# A minibinder for a bacterial iron-containing alcohol dehydrogenase

The starting design is a helical minibinder of 88 residues that lays its first two helices against a bacterial iron-containing alcohol dehydrogenase. The structures and binding outcomes described here all come from computation, not experiment.

Target, possibly one domain of the enzyme: MPTGGDAQVREAMMLAATQADIAFSNSSVALVHGVSRPIGAHFHIAHGLSNAMLFPAVTAFSVHAAPGRYADCARALGAAAITDGDTAAADKLVDALGSLCRDLAVPTPHDYGIDQDEWNCLTPIMAEQALASGSPANNPVVPTADEILELYSRIYA

Starting binder: MDREAARRLLRLIQRIQELLFRSGDDDDADDFIVVEFFFFLADLIHFDAPDDSEIRRRVGRAVERAVRAAPPAASAYARRRRRRRRRR

Structure prediction before any mutation:
């Protein structure tokens, strides 16, 4: 089953992921990494999975601050047509990210089995931990603790 | 993740990677937004990767070779990020 083509595809994908991690692991990365780390710490979820749980919501929170750059991403990913205006393209991007996560069966925290009362109990301290990390300050719009709490509430599903 | 999903993600990563490195040539390399998409897509893939530090070192060496062989825009972006990370 692992043919030369399949093995080469998997190696290329691992190289791309490693290159991204090496290039940006010590840089100030955006809001998603800051809000993701407390999820992993409290609920023992792999960092990449918690990033994926958050990414559509974090993108939705951020698009209005940089609609042109988000629109570029939407067009590159095929979520928006070249003829779409930047705001429309950015909105389509958010929808497309949700669809991609569903297609790949990315669980919500609820689907993953996290208890709602436990989630609600811990998200206030998680929001403070996320802000203390410094990563949210590099997002196009810097959230308040209450806004981060709202992000956590929104993704629970 | 099945093979079709992996190929879909690889295509998306390639599109985002090109966007990321094209813009880093003449502008400020401050494309956090595009970088976030690269990380997101890469994170979706790596769940199948073995948890093995030797594999990560081999992949790291292969990434360095690929960066040296890449078009100047891609290499320039990676070098700028490495310089910023050496010492805070």
């Amino acid at each position: 089953m692992p043919t030369g083509g399949d093995a080469q595809v998997r190696e290329a994908m691992m190289l791309a992921a490693t290159q991204a991690d090496i290039a940006f692991s010590n840089s100030s990365v955006a809001l998603v990494h800051g809000v993701s780390r407390p999820i992993g710490a409290h609920f023992h979820i792999a960092h990449g999975l918690s990033n994926a749980m958050l990414f559509p919501a974090v993108t939705a929170f951020s698009v209005h601050a940089a609609p042109g750059r988000y629109a570029d991403c939407a067009r590159a990913l095929g979520a928006a047509a070249i003829t779409d205006g930047d705001t429309a393209a950015a909105d389509k991007l958010v929808d497309a990210l949700g669809s991609l996560c569903r297609d790949l069966a990315v669980p919500t925290p609820h689907d993953y089995g996290i208890d709602q009362d436990e989630w609600n109990c811990l998200t206030p301290i998680m929001a403070e931990q996320a802000l203390a990390s410094g990563s949210p300050a590099n997002n196009p719009v810097v959230p308040t603790a209450d806004e981060i709490l709202e992000l956590y509430s929104r993704i629970y599903a | 993740m099945d093979r079709e999903a992996a190929r879909r993600l690889l295509r998306l990563i390639q599109r985002i990677q090109e966007l990321l490195f094209r813009s880093g040539d003449d502008d400020d390399a401050d494309d956090f937004i595009v970088v976030e998409f690269f990380f997101f897509l890469a994170d979706l893939i790596h769940f199948d990767a073995p948890d093995d530090s030797e594999i990560r070192r081999r992949v790291g060496r292969a990434v360095e070779r690929a960066v040296r062989a890449a078009p100047p825009a891609a290499s320039a972006y990676a070098r700028r990020r490495r310089r910023r990370r050496r010492r805070r």

Along binder helix 1, Leu9, Leu12 and Ile16 cover a nonpolar strip that includes the target's Cys73, Leu77, Leu100 and Leu104. From binder helix 2, Phe37 and Phe40 flank the target's Phe55, Phe39 lies against its Phe24, and Asp31 forms a salt bridge with its Arg69. Helices 3 and 4 add scattered contacts.

Each design below is compared with the baseline, the best design so far. Its mutations carry forward only if it becomes the new baseline.

## Along helices 1 and 2

R3L+F39D leaves predicted binding about the same. Binder Leu3 gives up arginine's salt bridge to the target's Asp6 but still touches it, and also reaches the target's Val9. Binder Asp39 keeps contact with the target's Phe24, loses its Ala20 and hydrogen-bonds to its His33. That bond may offset the cost of placing a negative charge near the target's Asp21.

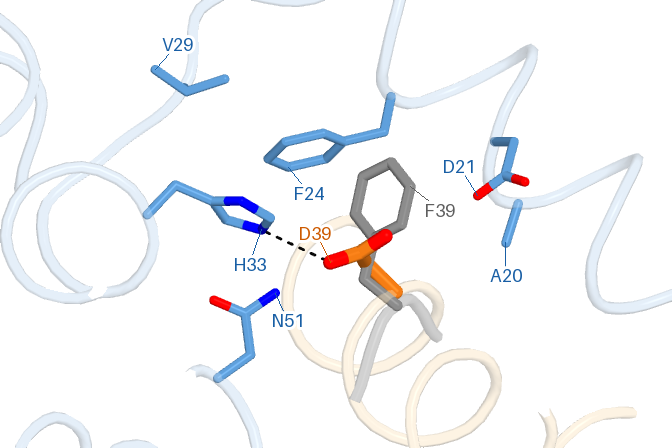
F39D near the target's Asp21, Phe24 and His33, with the old side chain gray, the new one orange and target residues blue. The close-ups each come from a single predicted structure, whose polar contacts are dashed; the text follows the consensus of the predictions, so the two can differ.

L12V+F47Y is expected to hurt. Shortening binder Leu12 to valine keeps the target's Leu77 within reach but loses its Leu100. Binder Tyr47 retains phenylalanine's contact with the target's Leu49, adds its Val106 and hydrogen-bonds to its Ala105 backbone. Binder Arg8 also loses its salt bridge to the target's Asp103. A looser helix 1 may outweigh the tyrosine's gains, though neither mutation is tried alone.

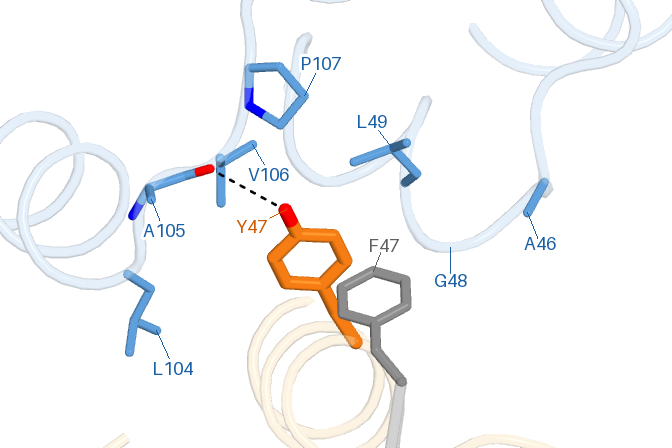
F47Y beside the target's Leu49, Ala105 and Val106.

With L9V+R15E, the model sees little change in the likelihood of binding. Binder Leu9 rests on the target's Leu104 and binder Arg15 on its Ala76; the replacements only graze those partners, and the pose shifts. Neither contact appears essential in its original form.

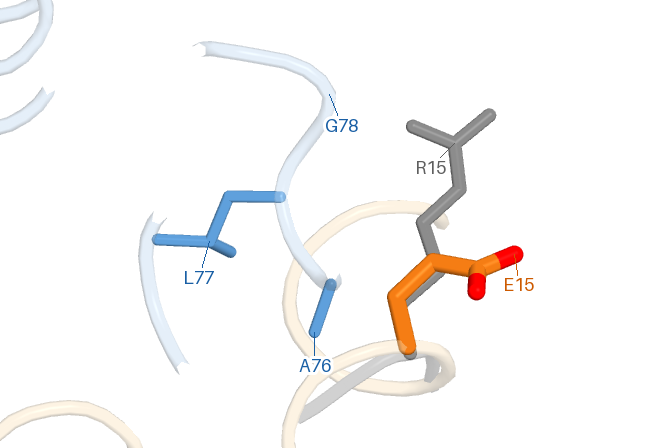
R15E near the target's Ala76, Leu77 and Gly78.

L9K+F21I is far less likely to bind, by the model, which finds no reliable placement for it. Lysine puts a charge where binder Leu9 meets the target's nonpolar Leu104, a plausible penalty. Binder Phe21 has no consistent target contact, but replacing it could disturb the binder's own fold.

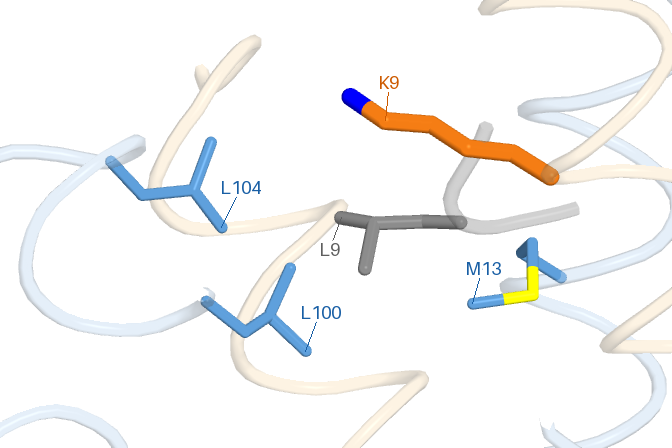
L9K with the target's Met13, Leu100 and Leu104.

I45F+V67S is predicted to make little difference. Binder Phe45 keeps isoleucine's contact with the target's Met13 and extends to its Val9. Binder Ser67 brushes the target's His33, Ser133 and Ser135, where valine had no regular partner. As the pose shifts, binder Ala42 leaves the target's Ala17, so the larger ring may just trade one contact for another.

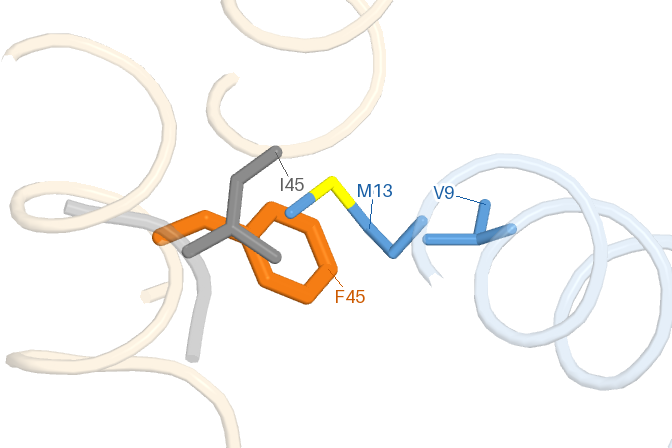
I45F beside the target's Val9 and Met13.

## Around the target's Arg69 and Phe55

S23V+H46D is expected to help and becomes the baseline. Binder Ser23 only skims the target's Arg69, whereas valine packs against it; arginine's long side chain offers nonpolar surface as well as a charged tip. In the shifted pose, binder Asp26 gains a salt bridge to that same arginine. Binder position 46 has no lasting contact before or after. Closer engagement of the arginine is a reasonable explanation, but an indirect contribution from H46D remains possible.

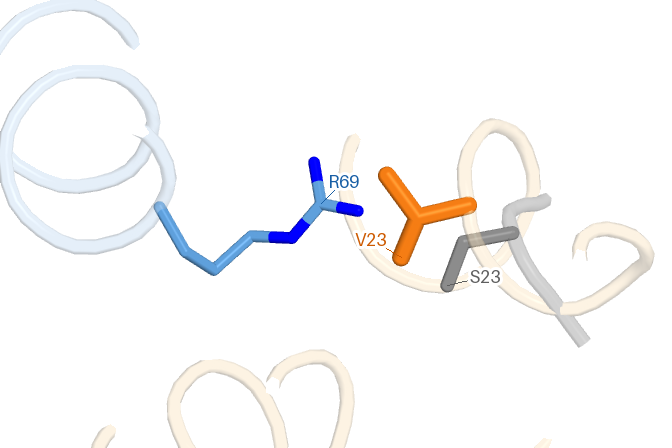
S23V next to the target's Arg69.

The model expects L9A+F40M to hurt badly. Binder Phe40 sits among the target's Ala52, Phe55, Leu97, Leu100 and Cys101. Methionine keeps only Phe55 of these and turns toward the target's Val32, His33 and Asn51. Binder Ala9 scarcely reaches the target's Leu104, and the pose moves. A flexible chain probably fills this pocket less well than a broad ring, although the smaller residue at position 9 may share the blame.

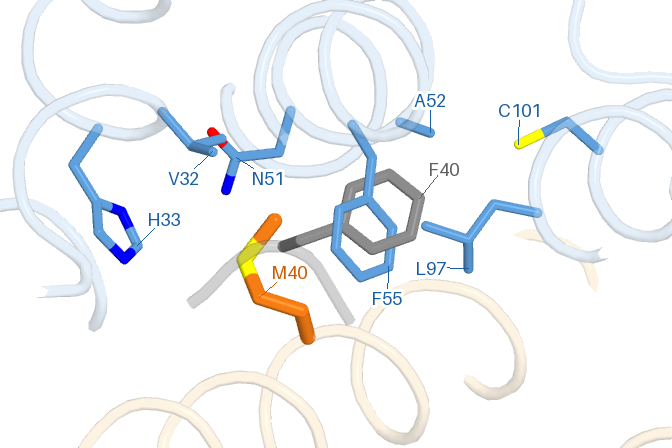
F40M among the target's Val32, His33, Asn51, Ala52, Phe55, Leu97 and Cys101.

R15S+F39L is about as likely to bind as the baseline, by the model. Binder Ser15 retains only a trace of arginine's contact with the target's Ala76. Binder Phe39 rests on the target's Ala23 in this baseline, while leucine meets its Ala20 and Phe24. Position 39 again seems able to do without a ring.

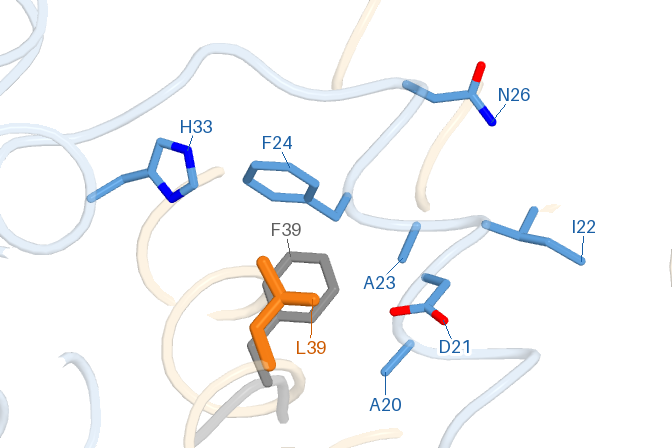
F39L near the target's Ala20, Ala23 and Phe24.

Y77W+R81H brings no appreciable change in predicted binding. On binder helix 4, neither tyrosine nor tryptophan at position 77 holds a contact here. Binder Arg81 lies against the target's Val29 and Asn138, while histidine only grazes the asparagine. The pose shifts, and the arginine's contacts appear dispensable.

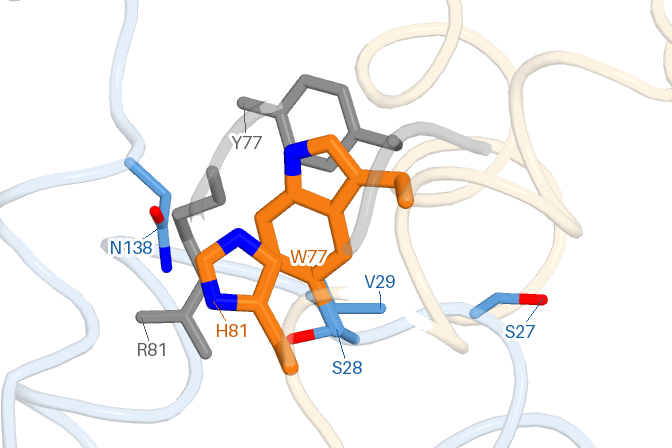
R81H and Y77W near the target's Ser28, Val29 and Asn138, with the old binder laid onto the new pose.

A29K+F37V is more likely to bind, by the model, and becomes the baseline, joining S23V+H46D. Binder loop position 29 stays clear of the target. Binder Phe37 spans the target's Phe55, Tyr70, Cys73, Leu77, Leu93 and Leu97, whereas valine keeps just Phe55 and Cys73. The pose adjusts: binder Ile16 gains the target's Cys73, and binder Arg15 hydrogen-bonds to its Leu77 backbone. Perhaps the smaller side chain lets helix 1 settle better, though the lysine's part is unknown. A wider set of contacts need not mean a better fit.

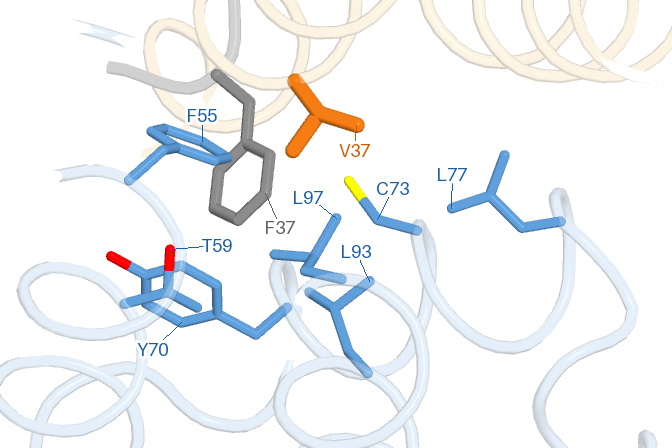
F37V with the target's Phe55, Tyr70, Cys73, Leu77, Leu93 and Leu97.

## The body of helix 2

L9F+E36P is expected to hurt severely, and the model cannot settle on a pose. Binder Glu36 lies against the target's Ala30 and Phe55. Proline lacks the backbone hydrogen a helix needs, so it could distort helix 2 at the interface. Phenylalanine also adds bulk where binder Leu9 now just skims the target's Leu100 and Leu104.

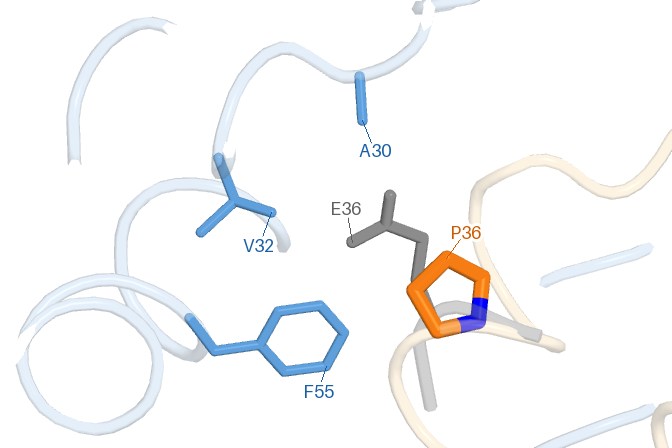
E36P near the target's Ala30, Val32 and Phe55, with the variant laid onto the earlier design's pose.

By the model, D31Q+L41W is much less likely to bind, with no dependable pose. Neutral glutamine cannot reproduce binder Asp31's salt bridge to the target's Arg69. Binder Leu41 sits just within reach of the target's Leu77 and Leu100, where tryptophan may be too large. Lost charge, crowding or both could be responsible.

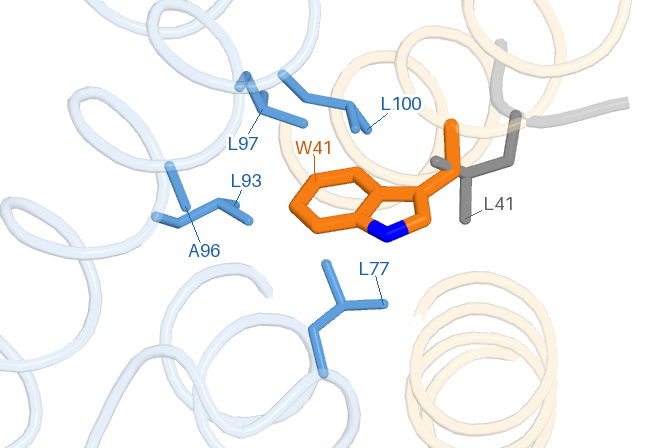
L41W near the target's Leu77, Leu97 and Leu100, with the variant laid onto the earlier design's pose.

## Helix 4 and the rim of the interface

R15H+R79K is expected neither to help nor to hurt. Binder His15 loses arginine's hydrogen bond to the target's Leu77 backbone and only brushes its Ala76. Binder position 79 has no regular partner with either side chain. Glutamate, serine and histidine have now all been tolerated at position 15, suggesting that it contributes little.

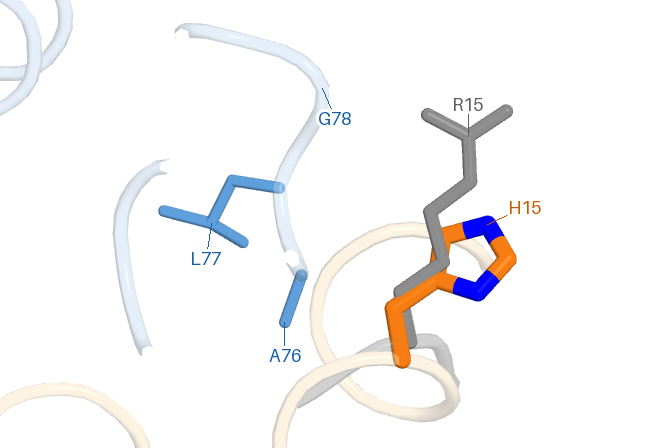
R15H beside the target's Ala76, Leu77 and Gly78.

The model expects R80Q+R86D to help, and both mutations join the baseline. On binder helix 4, Arg80 grazes the target's His33, while glutamine grazes its Ser28 and Val29. Binder position 86 stays out of contact, and binder Leu9 gains the target's Leu100. These small changes do not explain the result; one possibility is reduced repulsion within the binder's arginine-rich tail.

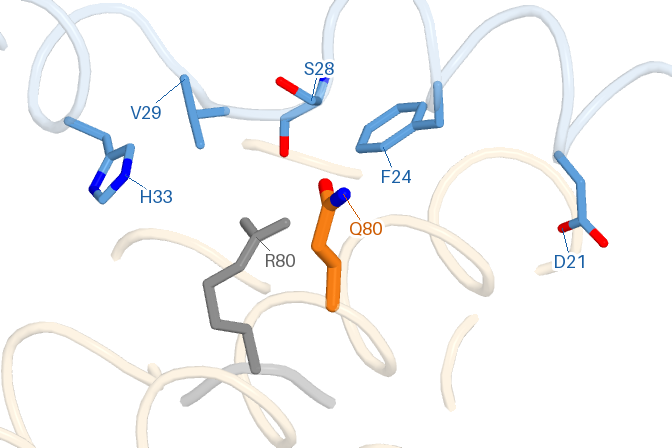
R80Q near the target's Ser28, Val29 and His33.

Predicted binding holds roughly level with M1K+F32E. Binder Lys1 gives up methionine's contact with the target's Leu104. Binder Phe32 rests on the target's Ala30 and Pro140, while glutamate makes only glancing contacts in that region. Binder Ile33 picks up the target's Pro140, and binder Asp43 hydrogen-bonds to its Asn51, which may compensate.

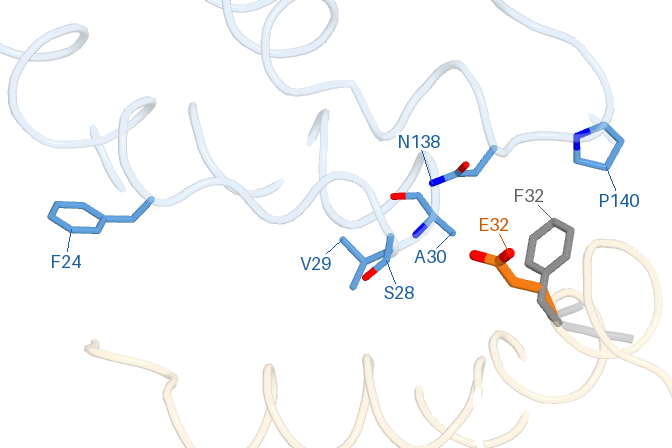
F32E near the target's Val29, Ala30, Asn138 and Pro140.

A5Q+F32L makes binding less likely, by the model. Binder Gln5 reaches the target's Leu104, which alanine does not. Binder Leu32 trades the target's Ala30 and Pro140 for its Val29, and the pose shifts. Since glutamate was tolerated at position 32, losing the ring is not a sufficient explanation, and the contacts leave the cause unclear.

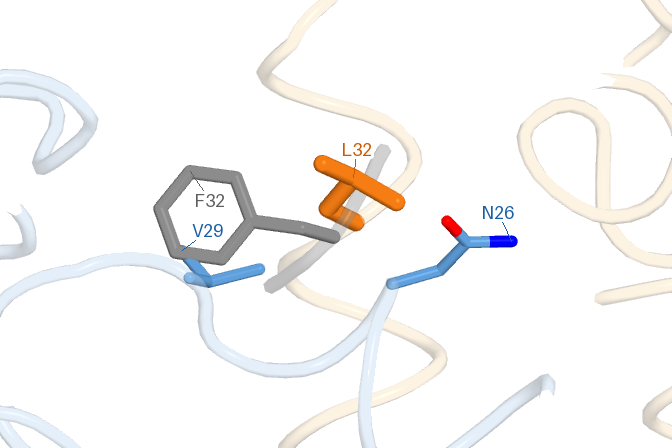
F32L near the target's Asn26 and Val29, with the old binder laid onto the new pose.

Q17R+F39R is expected to hurt. Neither original residue has a consistent target contact in this baseline. Binder Arg17 now hydrogen-bonds to the target's Gln19, and binder Arg39 forms a salt bridge with its Asp21. However, the pose shifts and binder Leu9 leaves the target's Leu100. The long arginines may gain their partners at the expense of the overall fit.

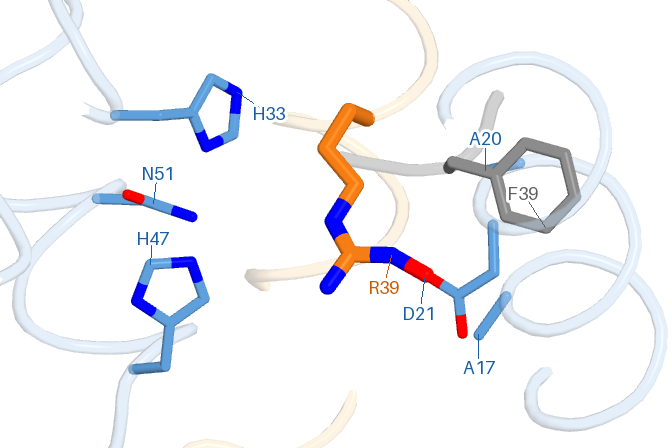
F39R near the target's Ala20, Asp21 and His33, with the old binder laid onto the new pose.

## What the target wants from a binder

The best design carries S23V+H46D+A29K+F37V+R80Q+R86D. By the model, it is far more likely to bind than the starting design, and its interface is predicted with confidence.

Its sequence: MDREAARRLLRLIQRIQELLFRVGDDDDKDDFIVVEVFFFLADLIDFDAPDDSEIRRRVGRAVERAVRAAPPAASAYARQRRRRRDRR

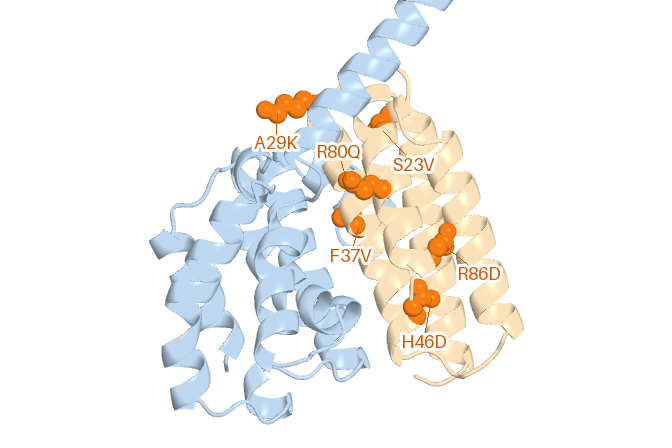
The whole final complex, with the target pale blue, the binder pale orange and side chains that differ from the start as orange spheres.

The predictions favor a nonpolar core with acidic residues at one edge, although every lesson here rests on paired mutations. On helix 2, they favor binder Phe40 in the pocket formed by the target's Ala52, Phe55, Leu97 and Cys101, with a compact Val37 against the target's Phe55 and Cys73. Binder Leu9, Leu12, Ile16, Leu19 and Leu44 cover the strip from the target's Cys73 to its Leu104. Medium-sized aliphatic side chains appear to suit this surface.

Around the target's Arg69, the favored arrangement has binder Val23 and Ile33 packing against the side chain, while binder Asp26, Asp28 and Asp31 pair with its charge. Further salt bridges join binder Arg8 to the target's Asp103 and binder Arg79 to its Asp21. Binder position 15 accepts varied side chains, and position 39 tolerates aspartate or leucine.

The predictions argue against proline within helix 2, methionine at binder position 40, tryptophan at 41, a neutral residue at 31 and a shorter one at 12. At binder position 9 they favor leucine or valine over lysine, alanine or phenylalanine. They also caution against adding long arginines at binder positions 17 and 39, where new polar contacts come with weaker predicted binding.